Scientist: The target is the DNA-binding transcriptional regulator YdaS (Cro superfamily) from an unclassified Sphingomonas: MDPTSSKAAGELARAVELLGGQAAVARLVGVAQPSVWKWLRRGKHLPGEHVLKLEKALQEIGSPINRHDLRPDLYPREDHAVSHDTATMEPAR

The starting nanobody, numbered sequentially along its chain, is: QVQLVESGGGSVQAGGSLRLSCAASGNVSSLHLMGWFRQGPGKEREGVASIITKKGSTYYTDSVKGRFTISQDNAKNTIYLQMNSLKPEDTAMYFCAGFRFRDDPSGTLRIIKYWGRGTQVTVSS

All structures and binding effects here are computed, not measured.

What does Asp103Pro do in the binder's CDR3?

Colleague: Asp103 lies against target Arg27 and forms a salt bridge with it. The predicted effect is neutral, so the starting design remains the reference. Proline still touches Arg27, which suggests the charge pairing is dispensable.

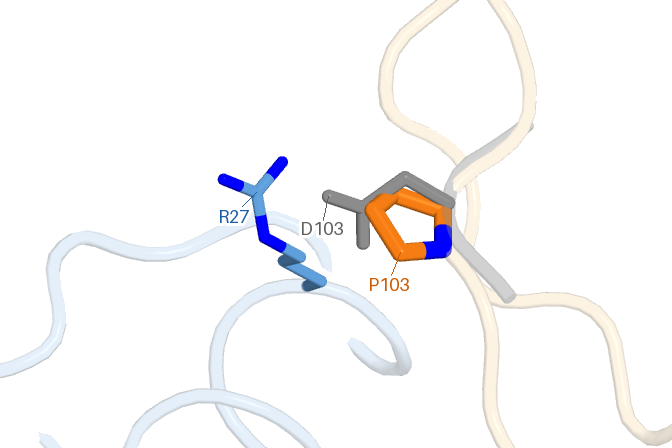
Asp103Pro beside target Arg27, with the old side chain gray, the new one orange and target residues blue. These views use one predicted model apiece and draw its polar contacts as dashes; a bond that most other predictions lack is treated as absent in the text.

Scientist: What about Tyr59Trp + Phe101His + Gly107Glu?

Colleague: Tyr59 in CDR2 touches target Arg14 and Leu18 and hydrogen-bonds to Glu17. In CDR3, Phe101 covers target Leu19, Gly20 and Ile61, while Gly107 grazes Arg27. This design underperforms in silico. Trp59 shifts to target Gly62, Ser63 and Pro64, His101 trades its contacts for Ala24 and a hydrogen bond to the Leu19 backbone, and Glu107 finds no stable partner. Reduced hydrophobic coverage may be responsible.

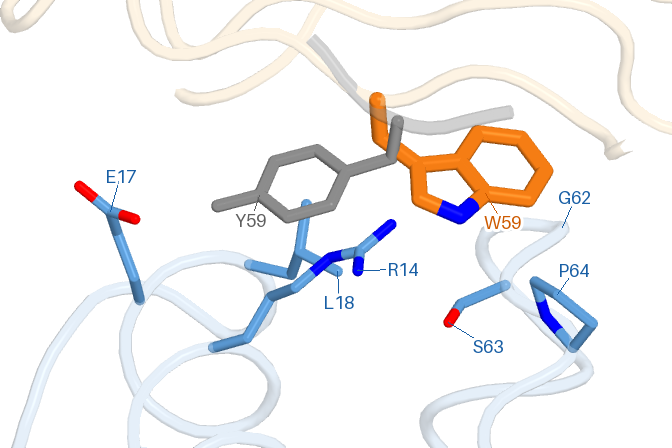
Tyr59Trp with target Arg14, Glu17, Leu18 and Gly62 to Pro64.

Scientist: And Phe99Met + Lys113Arg, both in CDR3?

Colleague: Phe99 rests on target Glu60 and Ile61, and Lys113 just reaches Glu60. The pair is predicted to bind more weakly. Met99 keeps only Ile61, and Arg113 hydrogen-bonds to the Glu60 backbone, perhaps too little to compensate for the lost ring.

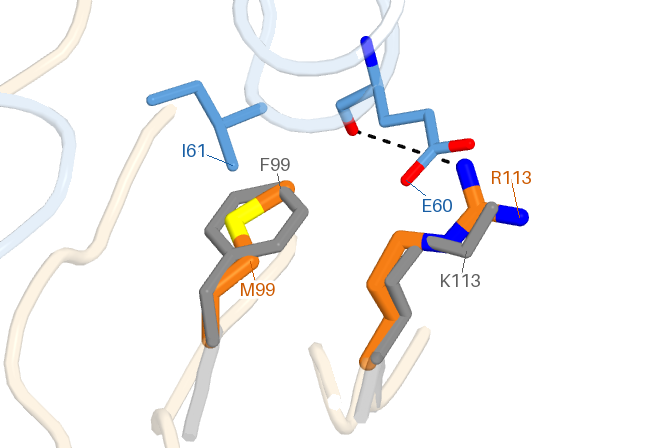
Phe99Met + Lys113Arg with target Glu60 and Ile61.

Scientist: What happens with Leu33Lys in CDR1?

Colleague: Leu33 sits against target Leu18 and Ile61. The design is far less likely to bind, by the model, and no reliable binding arrangement emerges. Burying a charge between those hydrophobic side chains is probably costly.

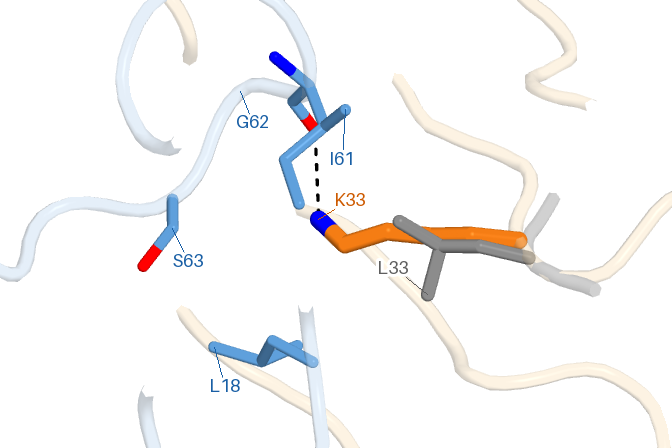
Leu33Lys with target Leu18, Ile61, Gly62 and Ser63.

Scientist: How does Ser50Phe in CDR2 fare?

Colleague: Ser50 only brushes target Leu18. The predicted effect is negative. Phenylalanine packs against Leu18, but binder His32 loses its hydrogen bond to that residue's backbone, so the ring may disturb the neighboring fit.

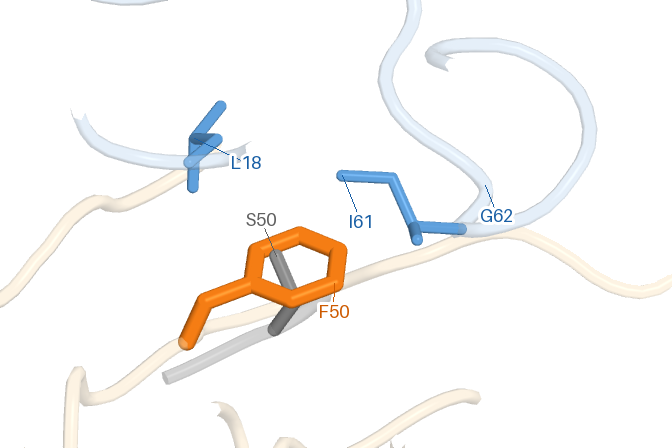
Ser50Phe with target Leu18, Ile61 and Gly62.

Scientist: What about Phe101Tyr + Asp104Thr + Thr108Gly in CDR3?

Colleague: Phe101 contacts target Leu19, Gly20 and Ile61, Asp104 has no lasting contact, and Thr108 grazes Arg27. This design outperforms the start in silico and becomes the reference. Tyr101 keeps the ring's contacts and adds target Leu18, hydrogen-bonding to its backbone as binder His32 gives up that bond. Binder Lys113 gains a salt bridge to target Glu60. Contacts at 104 and 108 are unchanged, so tyrosine is a plausible contributor, though its effect is not isolated.

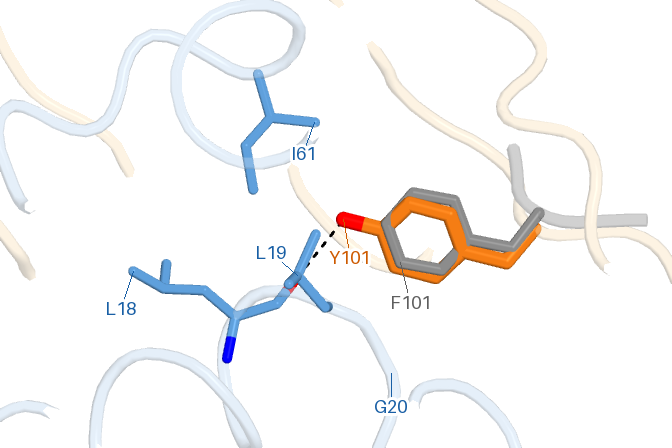
Phe101Tyr with target Leu18, Leu19, Gly20 and Ile61.

Scientist: On that reference, what does Tyr59Leu do?

Colleague: Tyr59 still engages target Arg14, Glu17 and Leu18. Predicted binding is about the same, so tyrosine stays. Leucine moves to target Ser63 and Pro64, and the backbone of binder Thr58 hydrogen-bonds to Arg14. These contacts may offset those lost.

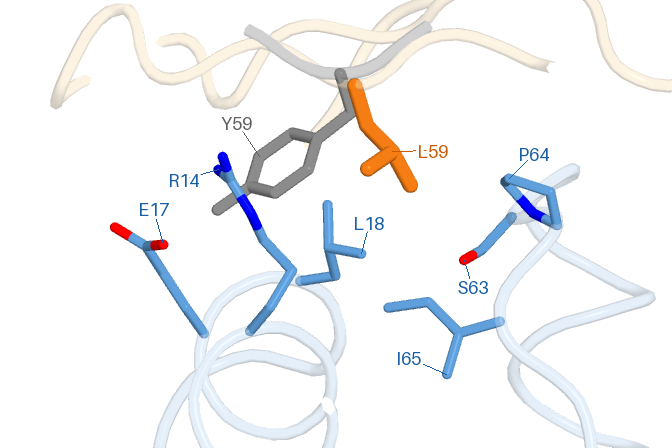
Tyr59Leu with target Arg14, Glu17, Leu18, Ser63 and Pro64.

Scientist: And Phe99His?

Colleague: Here Phe99 leans on target Ile61. The design is predicted to bind much more weakly. Histidine still reaches Ile61, but the salt bridge from binder Lys113 to target Glu60 disappears. In this reference, a more polar ring may unsettle that neighboring pair.

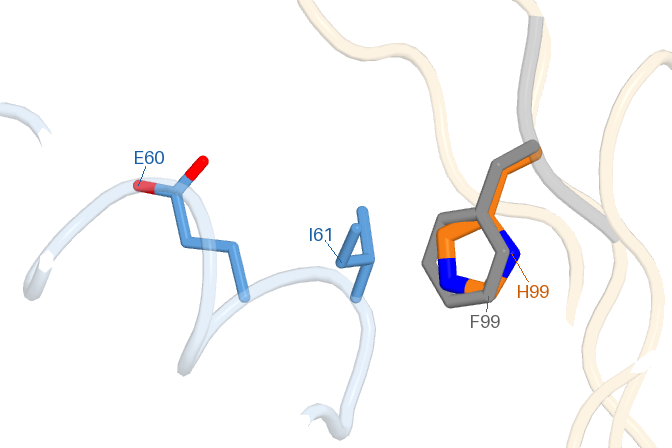
Phe99His with target Glu60 and Ile61.

Scientist: What comes of Tyr59Phe + Leu109Ile + Lys113Arg?

Colleague: Tyr59 contacts target Arg14, Glu17 and Leu18, Leu109 in CDR3 nestles among Ala24, Arg27 and Leu28, and Lys113 pairs with Glu60. The combination underperforms in silico. Phe59 lacks the hydroxyl that bonds to Glu17, Ile109 misses Leu28, and Arg113 pairs with target Glu90 instead. Any of these changes could matter.

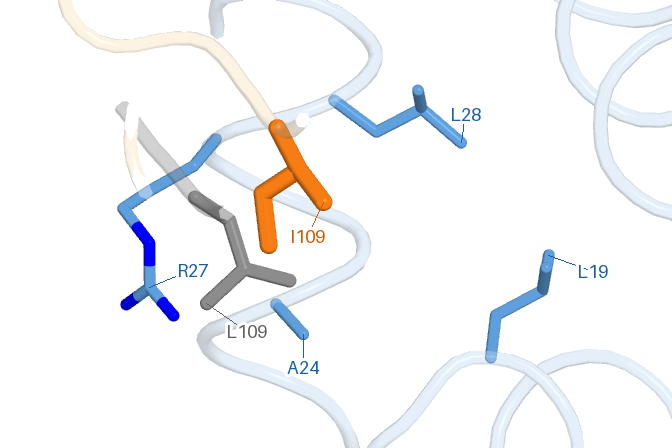
Leu109Ile with target Leu19, Ala24, Arg27 and Leu28.

Scientist: How about Ser50Ala?

Colleague: Ser50 makes only glancing contact with target Leu18. By the model, this design is less likely to bind. Alanine has no persistent target contact, and binder Lys113 loses its salt bridge to target Glu60. The local contacts do not explain why so small a change has that effect.

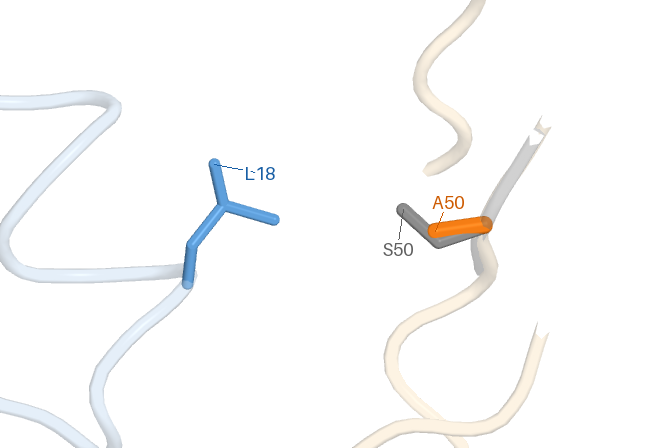
Ser50Ala with target Leu18.

Scientist: And His32Asn + Asp103Pro?

Colleague: His32 in CDR1 touches target Gly20 and hydrogen-bonds to the Glu17 backbone, while Asp103 pairs with Arg27. The predicted effect is positive, and this becomes the reference. Asn32 has no stable contact, Pro103 stays against target Arg27, and the backbone of binder Gly107 gains a hydrogen bond to that arginine. Binder Lys65 also approaches target Arg14, a potentially repulsive pairing. Proline may help shape the loop, but it is neutral alone in the starting design, so neither substitution can take sole credit.

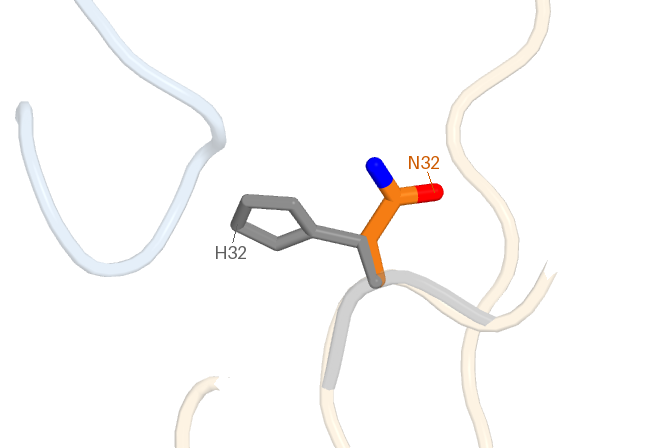
His32Asn, with the old binder laid onto the new pose and no target residue close enough to draw.

Scientist: From there, what does Phe99His + Lys113Ser do?

Colleague: Phe99 now touches target Glu60 and Ile61, and Lys113 touches Glu60 without a salt bridge. Predicted binding is essentially unchanged, and the reference stands. His99 keeps Ile61, Ser113 skims Glu60, and binder Lys65 leaves target Arg14. Histidine may be tolerated here because there is no salt bridge to lose, although the serine and the changed background complicate the comparison.

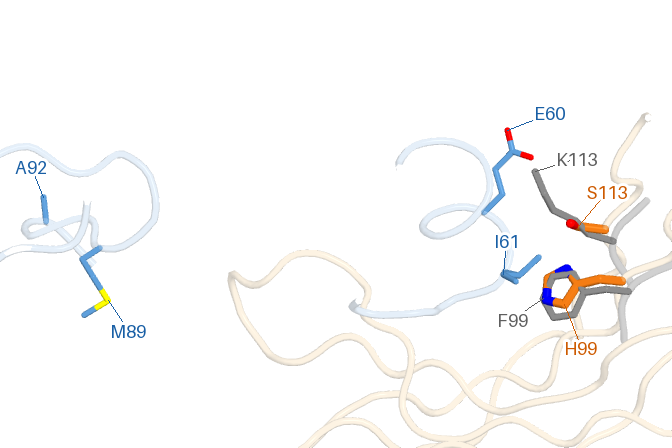
Phe99His + Lys113Ser with target Glu60, Ile61, Met89 and Ala92.

Scientist: What about Ser57Asn in CDR2?

Colleague: Ser57 hydrogen-bonds to target Glu17. The design roughly matches the reference in silico and is not carried forward. Asparagine also bonds to Glu17, so either small polar side chain seems adequate.

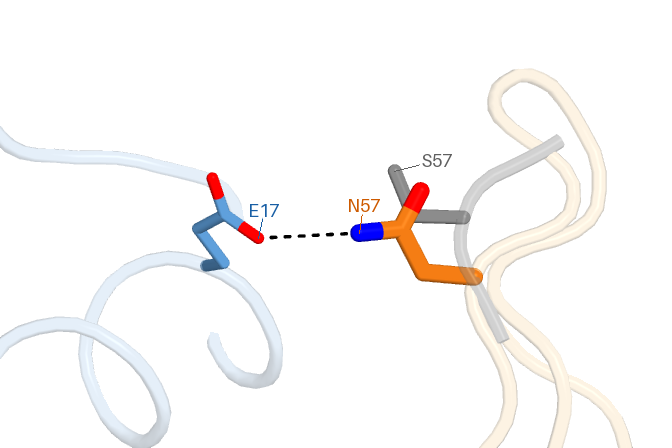
Ser57Asn with target Glu17.

Scientist: And Tyr101Glu?

Colleague: Tyr101 spans target Leu18, Leu19, Gly20 and Ile61 and bonds to the Leu18 backbone. The predicted effect is strongly negative, with no dependable placement of the binder. Glutamate removes the ring and brings a charge to a largely nonpolar patch, probably a double penalty.

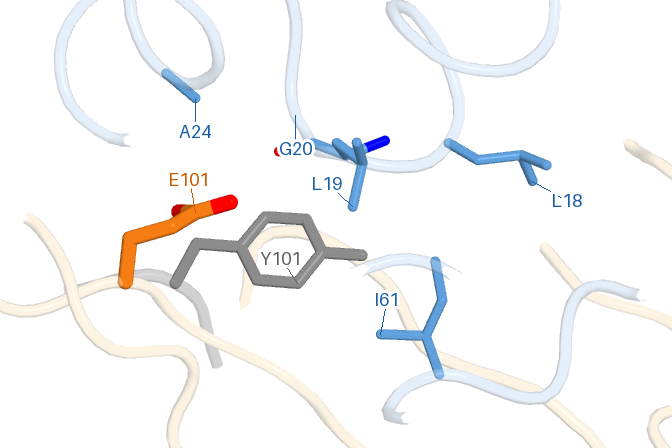
Tyr101Glu with target Leu18, Leu19, Gly20, Ala24 and Ile61.

Scientist: How does Tyr101Lys + Leu109Phe + Ile111Val fare?

Colleague: Tyr101 covers that same patch, Leu109 meets target Ala24, Arg27 and Leu28, and Ile111, also in CDR3, meets Ala57 and Ile61. Binding is predicted to be far weaker. The pose is too uncertain to assign contacts, but adding charge at 101 while resizing two hydrophobic side chains plausibly spoils the loop's fit.

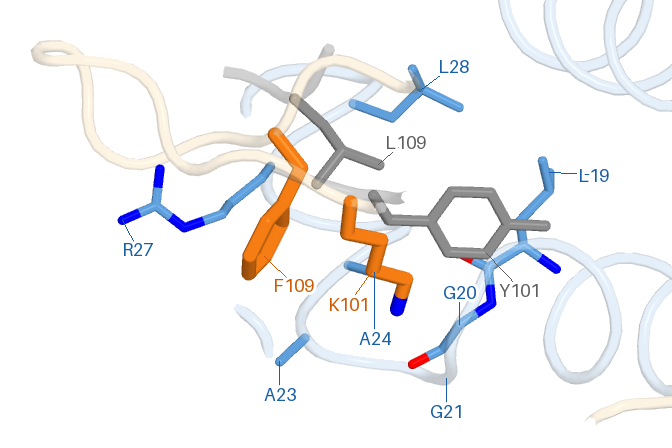
Tyr101Lys + Leu109Phe, laid onto the earlier design's pose, with target Leu19, Gly20, Ala24, Arg27 and Leu28.

Scientist: What about Tyr59Gln + Tyr101Ile + Gly108Lys?

Colleague: Both tyrosines contact target Leu18 and its neighbors, and the Gly108 backbone now hydrogen-bonds to target Arg27. This design underperforms by a wide margin in silico. Gln59 touches target Arg14 and Pro64 and bonds to Ser63, while Ile101 retains only Leu19. Lys108 scarcely reaches Arg27, and binder Gly107 loses its bond there too. Losing both aromatic coverage and backbone bonds likely contributes.

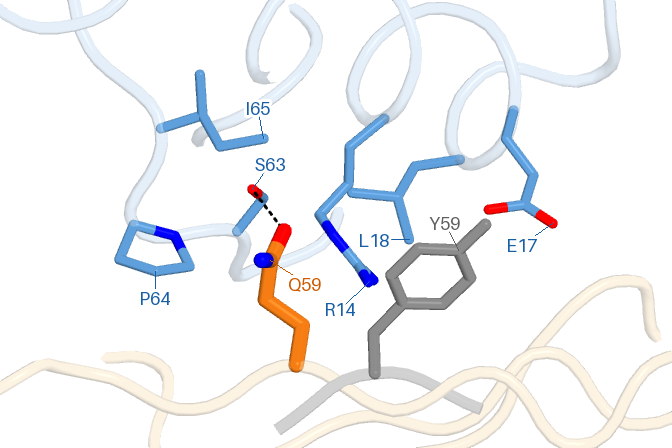
Tyr59Gln with target Arg14, Glu17, Leu18, Ser63 and Pro64.

Scientist: And Phe99Leu + Leu109Arg + Ile111Pro?

Colleague: Phe99 and Ile111 share target Ile61, and Leu109 lies against Ala24, Arg27 and Leu28. The model makes this design much less likely to bind and gives no trustworthy complex. Arginine could be repelled by target Arg27, and proline could distort CDR3, but their effects cannot be separated.

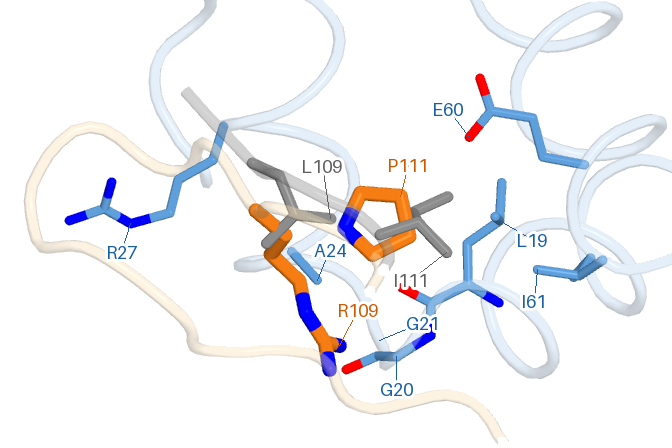
Leu109Arg + Ile111Pro, laid onto the earlier design's pose, with target Ala24, Arg27, Glu60 and Ile61.

Scientist: What happens with Ile52Lys + Phe99Pro + Gly107Asp?

Colleague: Ile52 in CDR2 touches target Glu17, Phe99 touches Glu60 and Ile61, and the Gly107 backbone bonds to Arg27. The predicted effect is sharply negative, leaving the pose unresolved. Although the new charges look complementary to Glu17 and Arg27, introducing proline and removing glycine may prevent the loop from taking its binding shape.

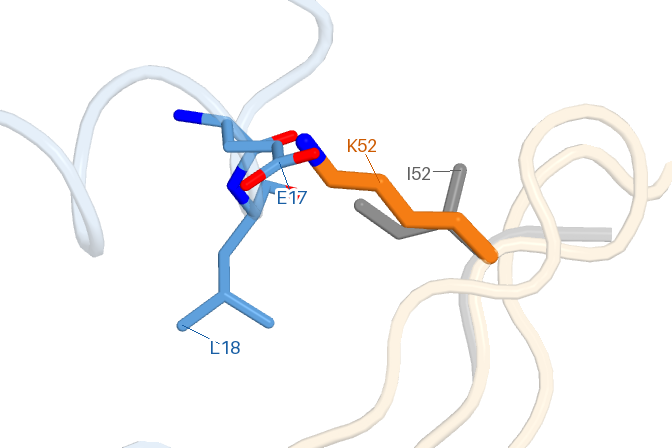
Ile52Lys, laid onto the earlier design's pose, with target Glu17 and Leu18.

Scientist: How about Ser50Trp?

Colleague: Ser50 still only brushes target Leu18. This design is predicted to bind more tightly and becomes the reference. Trp50 lies across target Leu18, Gly62 and Ser63 and hydrogen-bonds to the Ile61 backbone, while binder Ile111 gains contact with Glu60. The indole ring offers both a broad surface and an NH donor. That may explain its advantage over phenylalanine, though the two appear in different backgrounds.

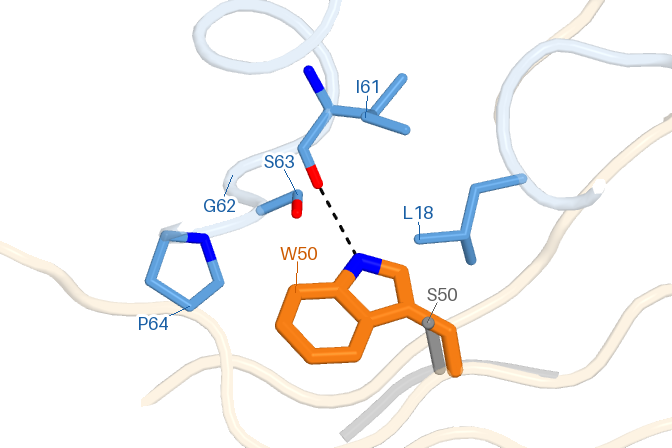
Ser50Trp with target Leu18 and Ile61 to Pro64.

Scientist: Which design is best overall?

Colleague: The one carrying His32Asn + Ser50Trp + Phe101Tyr + Asp103Pro + Asp104Thr + Thr108Gly. It far outperforms the start in silico, with a confidently predicted interface. Its sequence is: QVQLVESGGGSVQAGGSLRLSCAASGNVSSLNLMGWFRQGPGKEREGVAWIITKKGSTYYTDSVKGRFTISQDNAKNTIYLQMNSLKPEDTAMYFCAGFRYRPTPSGGLRIIKYWGRGTQVTVSS

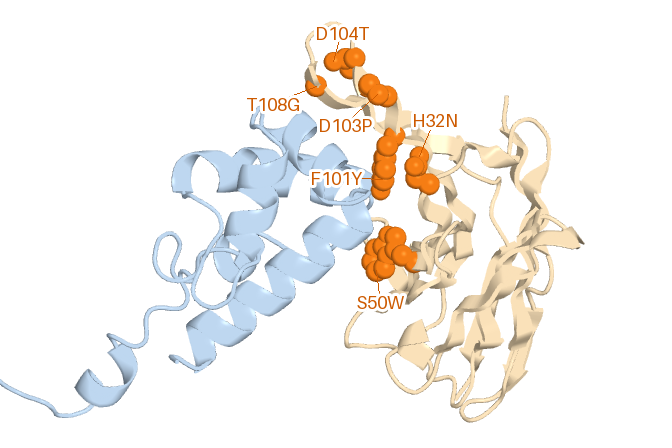
The whole final complex, with the target pale blue, the binder pale orange and side chains that differ from the start as orange spheres.

Scientist: So what does this target want from a binder?

Colleague: The predictions favor hydrophobic coverage of target Leu18, Leu19 and Ile61, especially by aromatic side chains that also hydrogen-bond to the backbone, as binder Trp50 and Tyr101 do. Binder Leu33, framework Phe37, Tyr59, Phe99 and Ile111 complete that surface. Around target Arg27, they favor binder Leu109 and Pro103 for packing, with Gly107 and Gly108 supplying backbone hydrogen bonds. Binder Lys113 pairs with target Glu60.

There is some predicted latitude in the binder: position 57 accepts asparagine, 59 accepts leucine, and histidine at 99 depends on its surroundings. The predictions argue against charge at 33 or 101, against alanine or phenylalanine at 50, and against combinations that replace several hydrophobic CDR3 contacts or put proline at 99 or 111.